Substitutions in a nanobody against a HicB-like antitoxin

A histidine, with a leucine on either side, sits on a helix of the target, a bacterial HicB-like antitoxin domain-containing protein. Nothing here has been assayed: the structures and all effects on binding come from a model.

Target: MISSHHEYRGYVFTIEYVTEDPAFVVEFSDFPNIVTSGTTLSEAFQNACEALDLHLESLQKLRKRLPKPKHSLVVHTV

Starting nanobody: QVQLVETGGGSVQAGDSLTLSCAASERDPSFNIMGWYRQVPGKEREPVAALLLRAQITNYADSVEGRFTISRDNAKNTMYLRMSSLKPEDTAVYYCAAMEYQRGSISKVYWGQGTQVTVSS

In silico complex, binder last:
């Protein structure tokens, strides 16, 4: 199944339509524990950005180290 | 107005388990983070665990990771903190919080009144 690739704050995520749900399912390479989706591509994208913002904020509040982005399109274009 | 009520605190021995509950009086869809904090007298309130409501991501302070588990029952509008392998240094007043995080800041926060947890050697 073909997935669309996106980037937010240096982290890459994919959005894939899953017919079984149905839903546009988000997957972050650097945060496999983020579980989010949307009923449209646009909603999934917005939910991905929100999930990342909240996750990074909670890690910083808990004084945890942020993971470095994996090899991605953003890494090669910076 | 949302009210948060913590229950489940008490006195236990080192190595014991205890589960805290945080019941919310109503659902507020603007909340996107809930969490547990704790405070030892004379020190600042410190974060213990966070739950991102939409993504259902859990994060923990290093001092409790592997021992504490945060969870939520949406039907009961209640959040839990399961604390296992308790240590005397876990002694504190535990507070739950519900927060709206927007555009880089917390725009709204509600606190419970706190519940005492005391862990004896």
């Amino acid at each position: 199944m073909i997935s669309s690739h996106h980037e937010y704050r240096g982290y890459v995520f994919t959005i894939e339509y899953v017919t079984e749900d149905p839903a546009f399912v988000v997957e972050f390479s650097d945060f496999p524990n983020i579980v989010t989706s949307g009923t449209t591509l646009s909603e999934a994208f917005q939910n991905a950005c929100e999930a990342l913002d909240l996750h990074l904020e909670s890690l910083q509040k808990l004084r945890k180290r942020l993971p470095k982005p994996k090899h991605s399109l953003v890494v090669h274009t910076v | 107005q949302v009210q948060l009520v913590e229950t489940g605190g008490g006195s236990v021995q080192a190595g014991d388990s205890l589960t805290l509950s945080c019941a919310a009086s109503e659902r507020d869809p603007s909340f996107n983070i809930m969490g547990w904090y704790r405070q030892v007298p004379g020190k600042e309130r410190e974060p213990v665990a966070a739950l991102l409501l939409r993504a259902q991501i859990t994060n923990y302070a290093d001092s409790v990771e592997g021992r504490f588990t945060i969870s939520r029952d949406n039907a009961k509008n209640t959040m839990y903190l399961r604390m296992s392998s308790l240590k005397p240094e876990d002694t504190a007043v535990y507070y739950c919080a519900a927060m709206e995080y927007q555009r880089g800041s917390i725009s709204k926060v509600y606190w419970g009144q706190g519940t005492q947890v005391t862990v004896s050697s």

Numbering is sequential along each chain, not by an antibody scheme. Each design makes one substitution in the incumbent, the best binder so far. The first incumbent is the starting nanobody, which the model cannot place reliably on the target.

1. Q: Does R54K, in CDR2, bind better or worse than the incumbent? A: Neither; predicted binding is about the same. The binder's position stays uncertain with either positive side chain, so there are no contacts to compare. The incumbent stays.

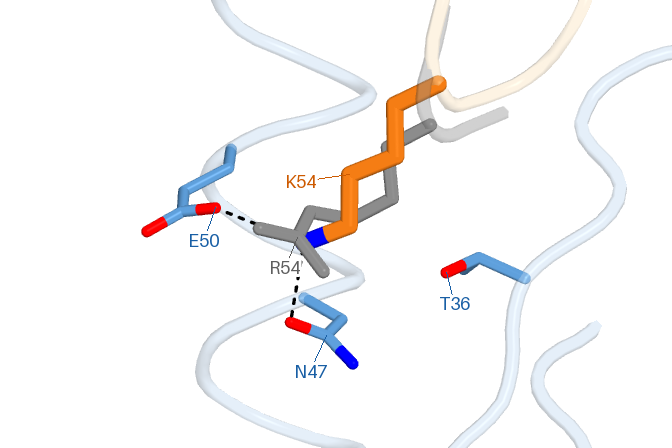
R54K near target T36, N47 and E50, with the old side chain gray, the new one orange and target residues blue, as in all close-ups. The close-ups each come from a single predicted structure, whose polar contacts are dashed; the text counts only contacts that most of the models share.

2. Q: Tighter or looser binding after I33Y in CDR1? A: Tighter, the model predicts. The binder now settles into a defined position, with the tyrosine against target S58. The larger ring may give it a foothold on the helix. I33Y is carried forward.

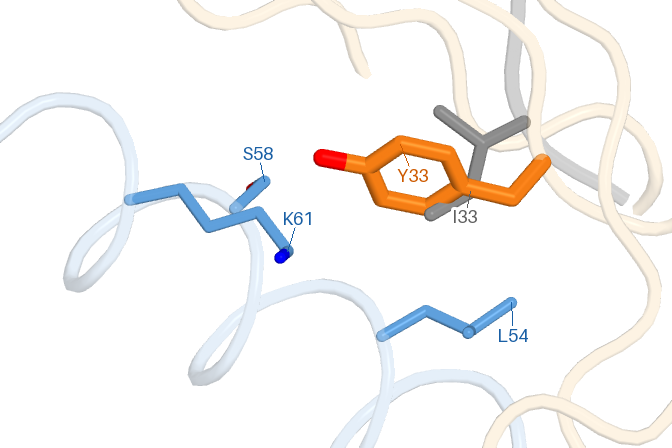
I33Y with target L54, S58 and K61.

3. Q: What is the impact of L52I in CDR2? A: Strongly positive, by prediction. Both side chains touch target L54 and H55, but their neighbors shift. Binder R54 gains a backbone hydrogen bond to target T36 and leaves target N47, binder Q56 meets target V35, and binder P47 leaves target K61. Isoleucine branches nearer the backbone, which may reseat the loop. L52I is kept.

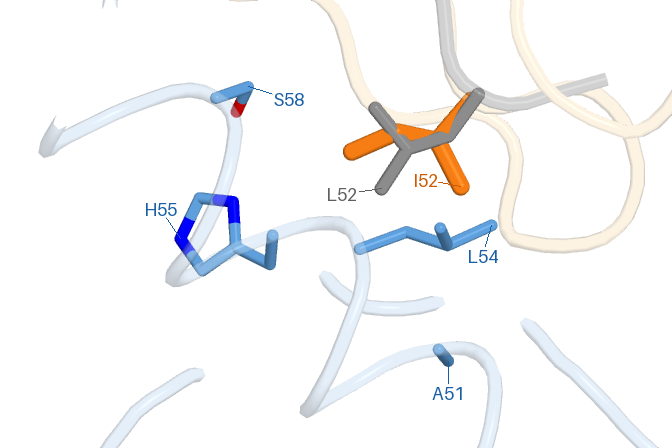
L52I with target A51, L54, H55 and S58.

4. Q: Before I order Y101L, a CDR3 substitution, is it better or worse than the incumbent? A: Worse; predicted binding drops. Tyrosine lies against target L54 and E57, while leucine reaches only L54, probably covering too little of the helix.

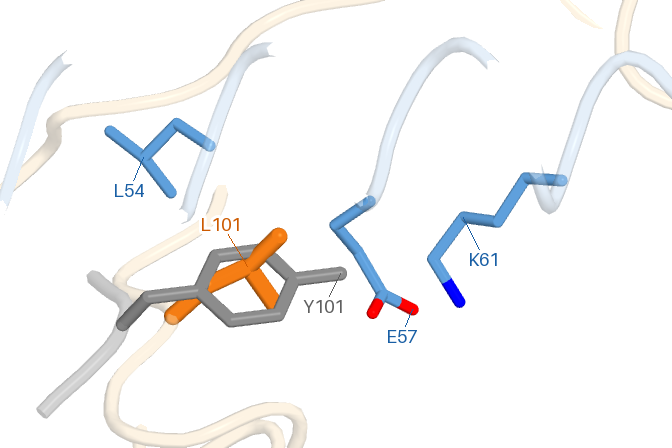
Y101L with target L54, E57 and K61.

5. Q: Does R54Y tighten or loosen binding? A: It is expected to loosen it. Arginine makes a salt bridge with target E50 and a backbone hydrogen bond to target T36. Tyrosine loses both and only grazes target V35, while binder A55 leaves target A51. A neutral ring seems a poor partner for the glutamate.

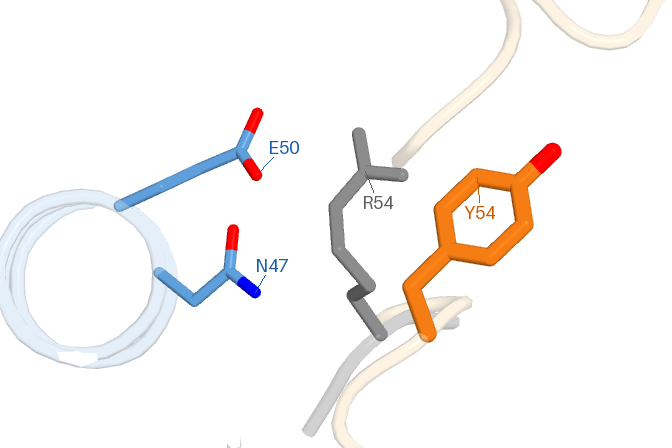
R54Y with target N47 and E50.

6. Q: How would you describe the effect of Q56L in CDR2? A: Negligible, as modelled. Glutamine and leucine both rest on target V35, and making that contact more hydrophobic apparently adds little. Glutamine stays.

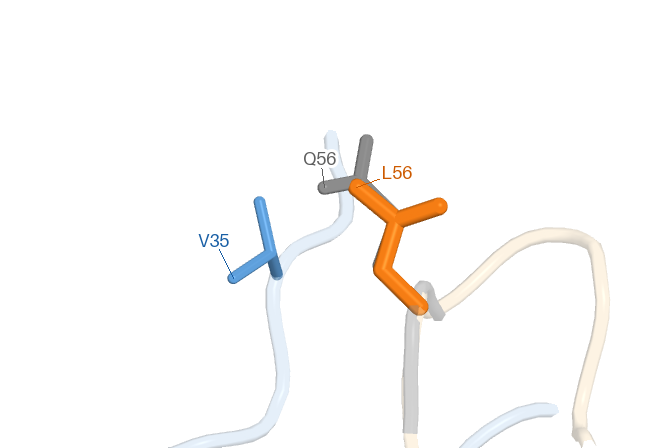
Q56L with target V35.

7. Q: Would Y101N bind better or worse than the incumbent? A: Far worse, in the prediction. Tyrosine's contacts with target L54 and E57 give way to a complex the model cannot settle on. Small, polar asparagine presumably lacks the nonpolar surface to cover L54.

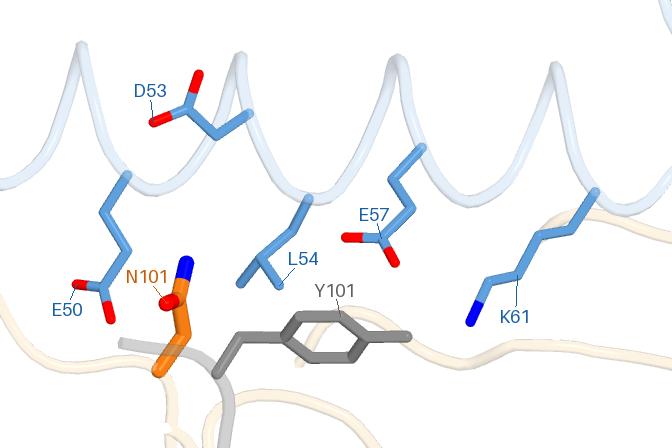
Y101N with target E50, D53, L54, E57 and K61.

8. Q: Tighter or looser with Y101V? A: Looser, by the model's estimate. Like leucine, valine keeps target L54 but misses target E57. Together, the three replacements suggest that a hydrophobic side chain does part of the job and the broad ring does more. Tyrosine stays.

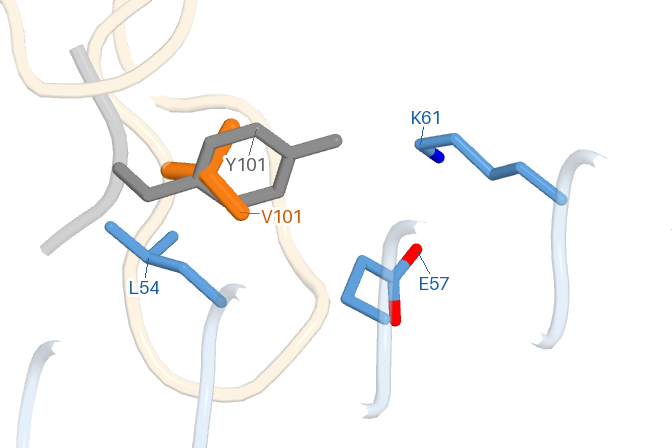
Y101V with target L54, E57 and K61.

9. Q: What impact does A55E, in CDR2, have? A: Positive, the model says. Alanine touches target A51 and shares a backbone hydrogen bond with target V35. Glutamate keeps A51 and exchanges that bond for one to target T36, which it also leans against; its carboxylate is a plausible partner for threonine. Binder R54 trades its T36 bond for contact with target N47 and a hydrogen bond to that residue's backbone. Binder P47 regains target K61, and binder Q56 leaves V35. A55E joins the incumbent.

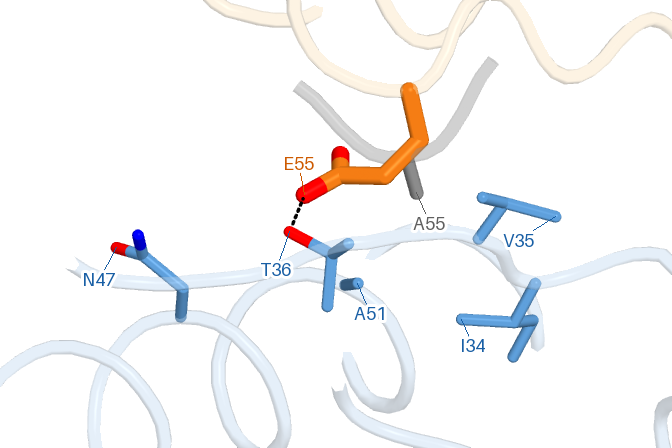
A55E with target I34, V35, T36, N47 and A51.

10. Q: I am considering M99E in CDR3. Better or worse? A: Neither; computed binding hardly moves. Methionine has no lasting target contact, and glutamate lands near the like charge of target E57. New contacts may offset the repulsion: binder Y37 and R54 hydrogen-bond to target K61 and T36, respectively, and binder Y101 meets target E50. Methionine stays.

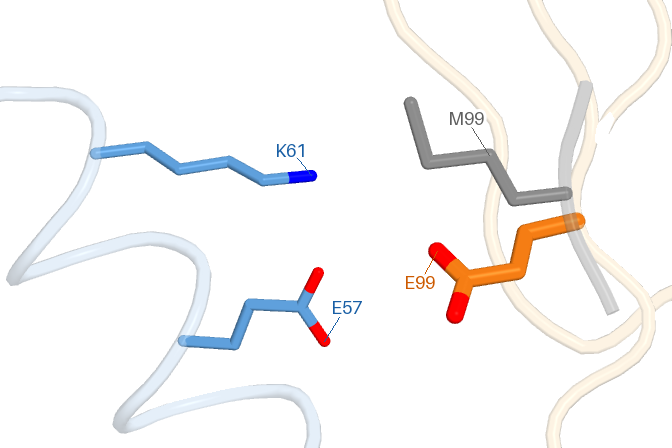
M99E with target E57 and K61.

11. Q: Is binding tighter or looser after N32R in CDR1? A: Looser, as predicted by the model. A hydrogen bond to target E50 becomes a salt bridge, contact with target L54 persists, and binder Y101 gains target E50 and D53. However, binder R54 loses its bond to the target N47 backbone. Two arginines may be competing for room around one glutamate. Asparagine stays.

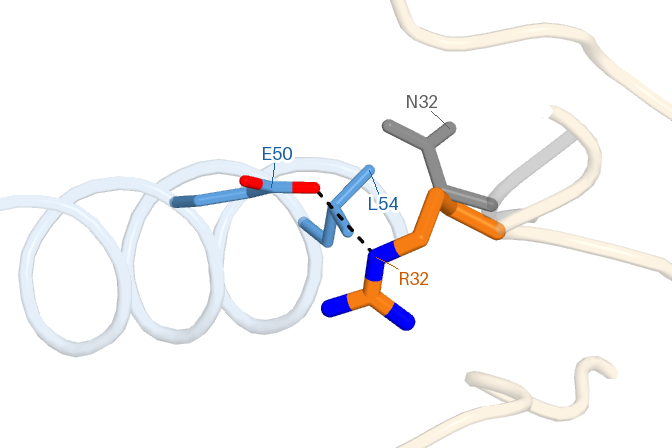
N32R with target E50 and L54.

12. Q: How does I57T, in CDR2, affect binding? A: Very negatively, in the model. Isoleucine nestles against target I34, whereas threonine only brushes target N33, I34 and H55. A new hydrogen bond from binder Y101 to target K61 does not appear to make up for the lost hydrophobic fit.

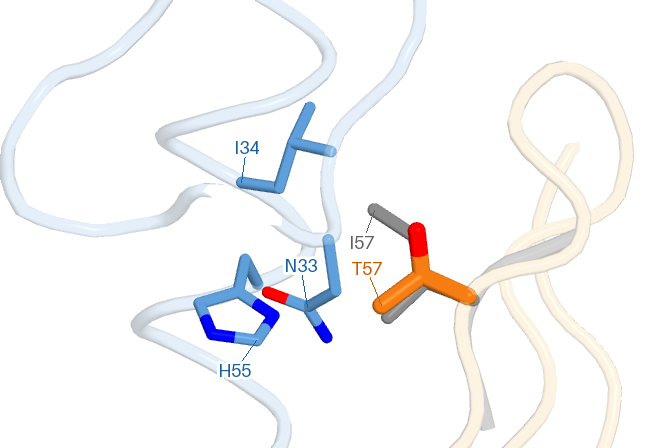
I57T with target N33, I34 and H55.

13. Q: Is E55L better or worse than the incumbent? A: Much worse; predicted binding falls sharply. Leucine keeps target A51 but loses target T36, to which its side chain cannot hydrogen-bond. Binder N32, Y33 and R54 also lose links to target E50, L54 and N47, respectively, although binder Y101 gains hydrogen bonds to target E57 and K61. The glutamate seems to steady its surroundings, and it stays.

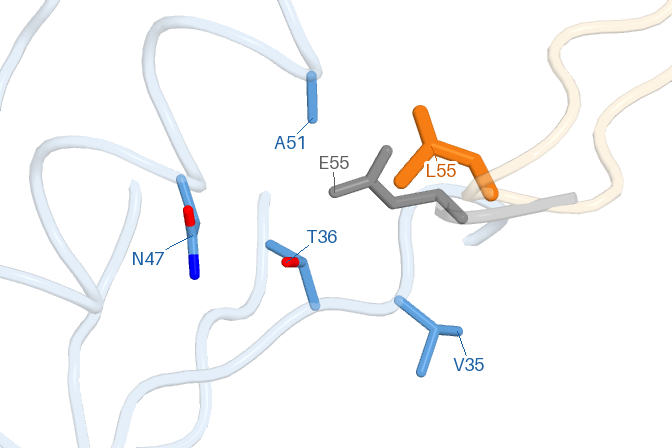
E55L with target V35, T36, N47 and A51.

14. Q: Tighter or looser after I57A? A: Far looser, by computation. Alanine merely skims target I34 and H55, and binding suffers even though binder R54, E55 and Y101 pick up target T36, I34 and K61, respectively. As with threonine, the likely problem is too little hydrophobic bulk against I34. Isoleucine stays.

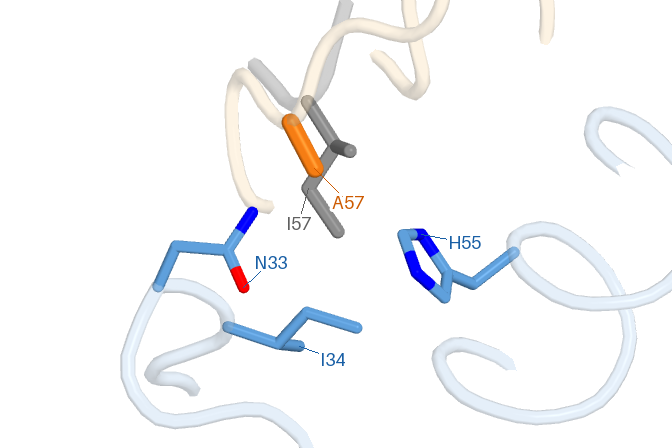
I57A with target N33, I34 and H55.

15. Q: What is the effect of Y33A? A: Negative, going by the prediction. Tyrosine in the incumbent spans target L54 and S58, while alanine touches only L54. Binder N32 and Y101 gain packing with target E50, and Y101 bonds to target D53, but the ring's reach seems to matter more. Tyrosine stays.

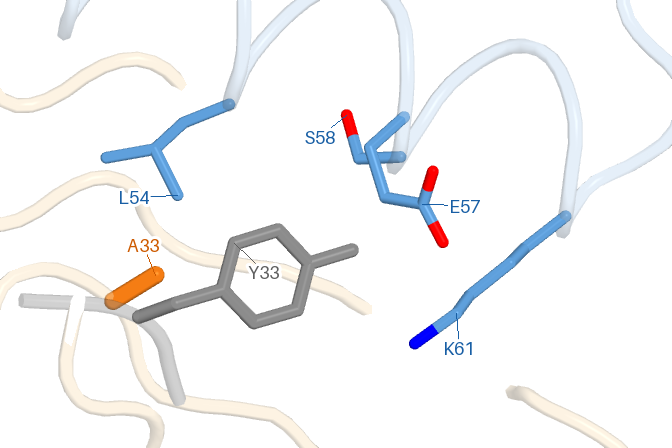
Y33A with target L54, E57, S58 and K61.

16. Q: If I order N59M, in CDR2, should I expect better or worse binding? A: Far worse, the model predicts. Asparagine hydrogen-bonds to target H55 and S58 and touches target L59. Methionine touches all three but makes neither bond. Binder Y33 also loses target L54 and S58, while binder Y101 gains a bond to target K61. The longer, nonpolar chain may fit this spot poorly.

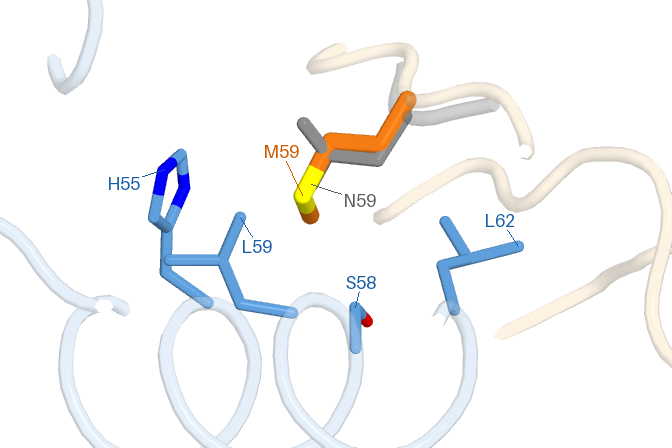
N59M with target H55, S58, L59 and L62.

17. Q: Does N59H make binding tighter or looser? A: Much looser, as modelled. Histidine keeps both hydrogen bonds and presses against target H55, S58 and L59, and binder Y33 even adds a bond to S58. These contacts do not explain the drop. Both replacements are larger than asparagine, so space may be the limit. Asparagine stays.

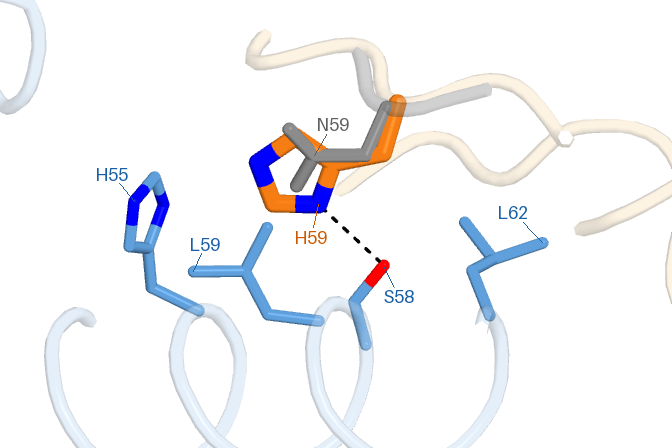
N59H with target H55, S58, L59 and L62.

The best design overall carries I33Y, L52I and A55E. It is predicted to bind far better than the starting nanobody, with a confidently modelled interface.

Final nanobody: QVQLVETGGGSVQAGDSLTLSCAASERDPSFNYMGWYRQVPGKEREPVAALILREQITNYADSVEGRFTISRDNAKNTMYLRMSSLKPEDTAVYYCAAMEYQRGSISKVYWGQGTQVTVSS

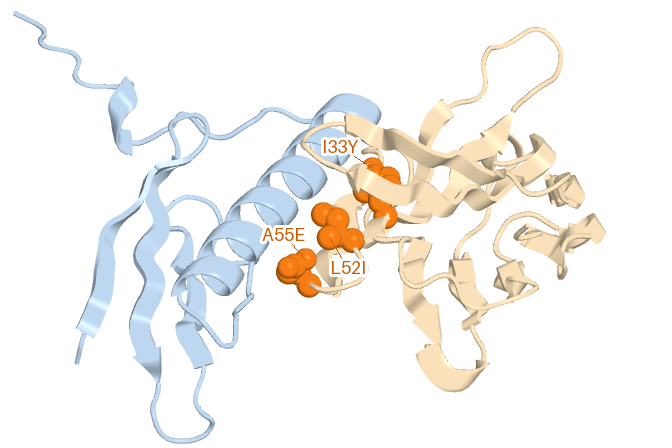
The whole final complex, with the target pale blue, the binder pale orange and side chains that differ from the start as orange spheres.

What does this target want? The predictions favor hydrophobic cover for target L54, with tyrosines at binder positions 33 and 101 and isoleucine at 52, which also meets target H55. They favor another isoleucine at binder 57, against target I34.

Around that core, they favor well-fitted polar side chains: binder N32 and R54 for target E50, binder E55 for target T36, and compact binder N59 for target H55 and S58. The framework adds contacts never tested by substitution. Binder P47 lies against target K61 and L62, while target K64 takes salt bridges from binder D62 and E65 and a backbone hydrogen bond from binder Y60.

Binder positions 56 and 99 tolerate the substitutions tried. The predictions argue against smaller side chains at binder 33, 57 or 101, larger ones at 59, arginine at 32, tyrosine at 54 and leucine at 55. An added hydrogen bond or salt bridge does not by itself improve predicted binding.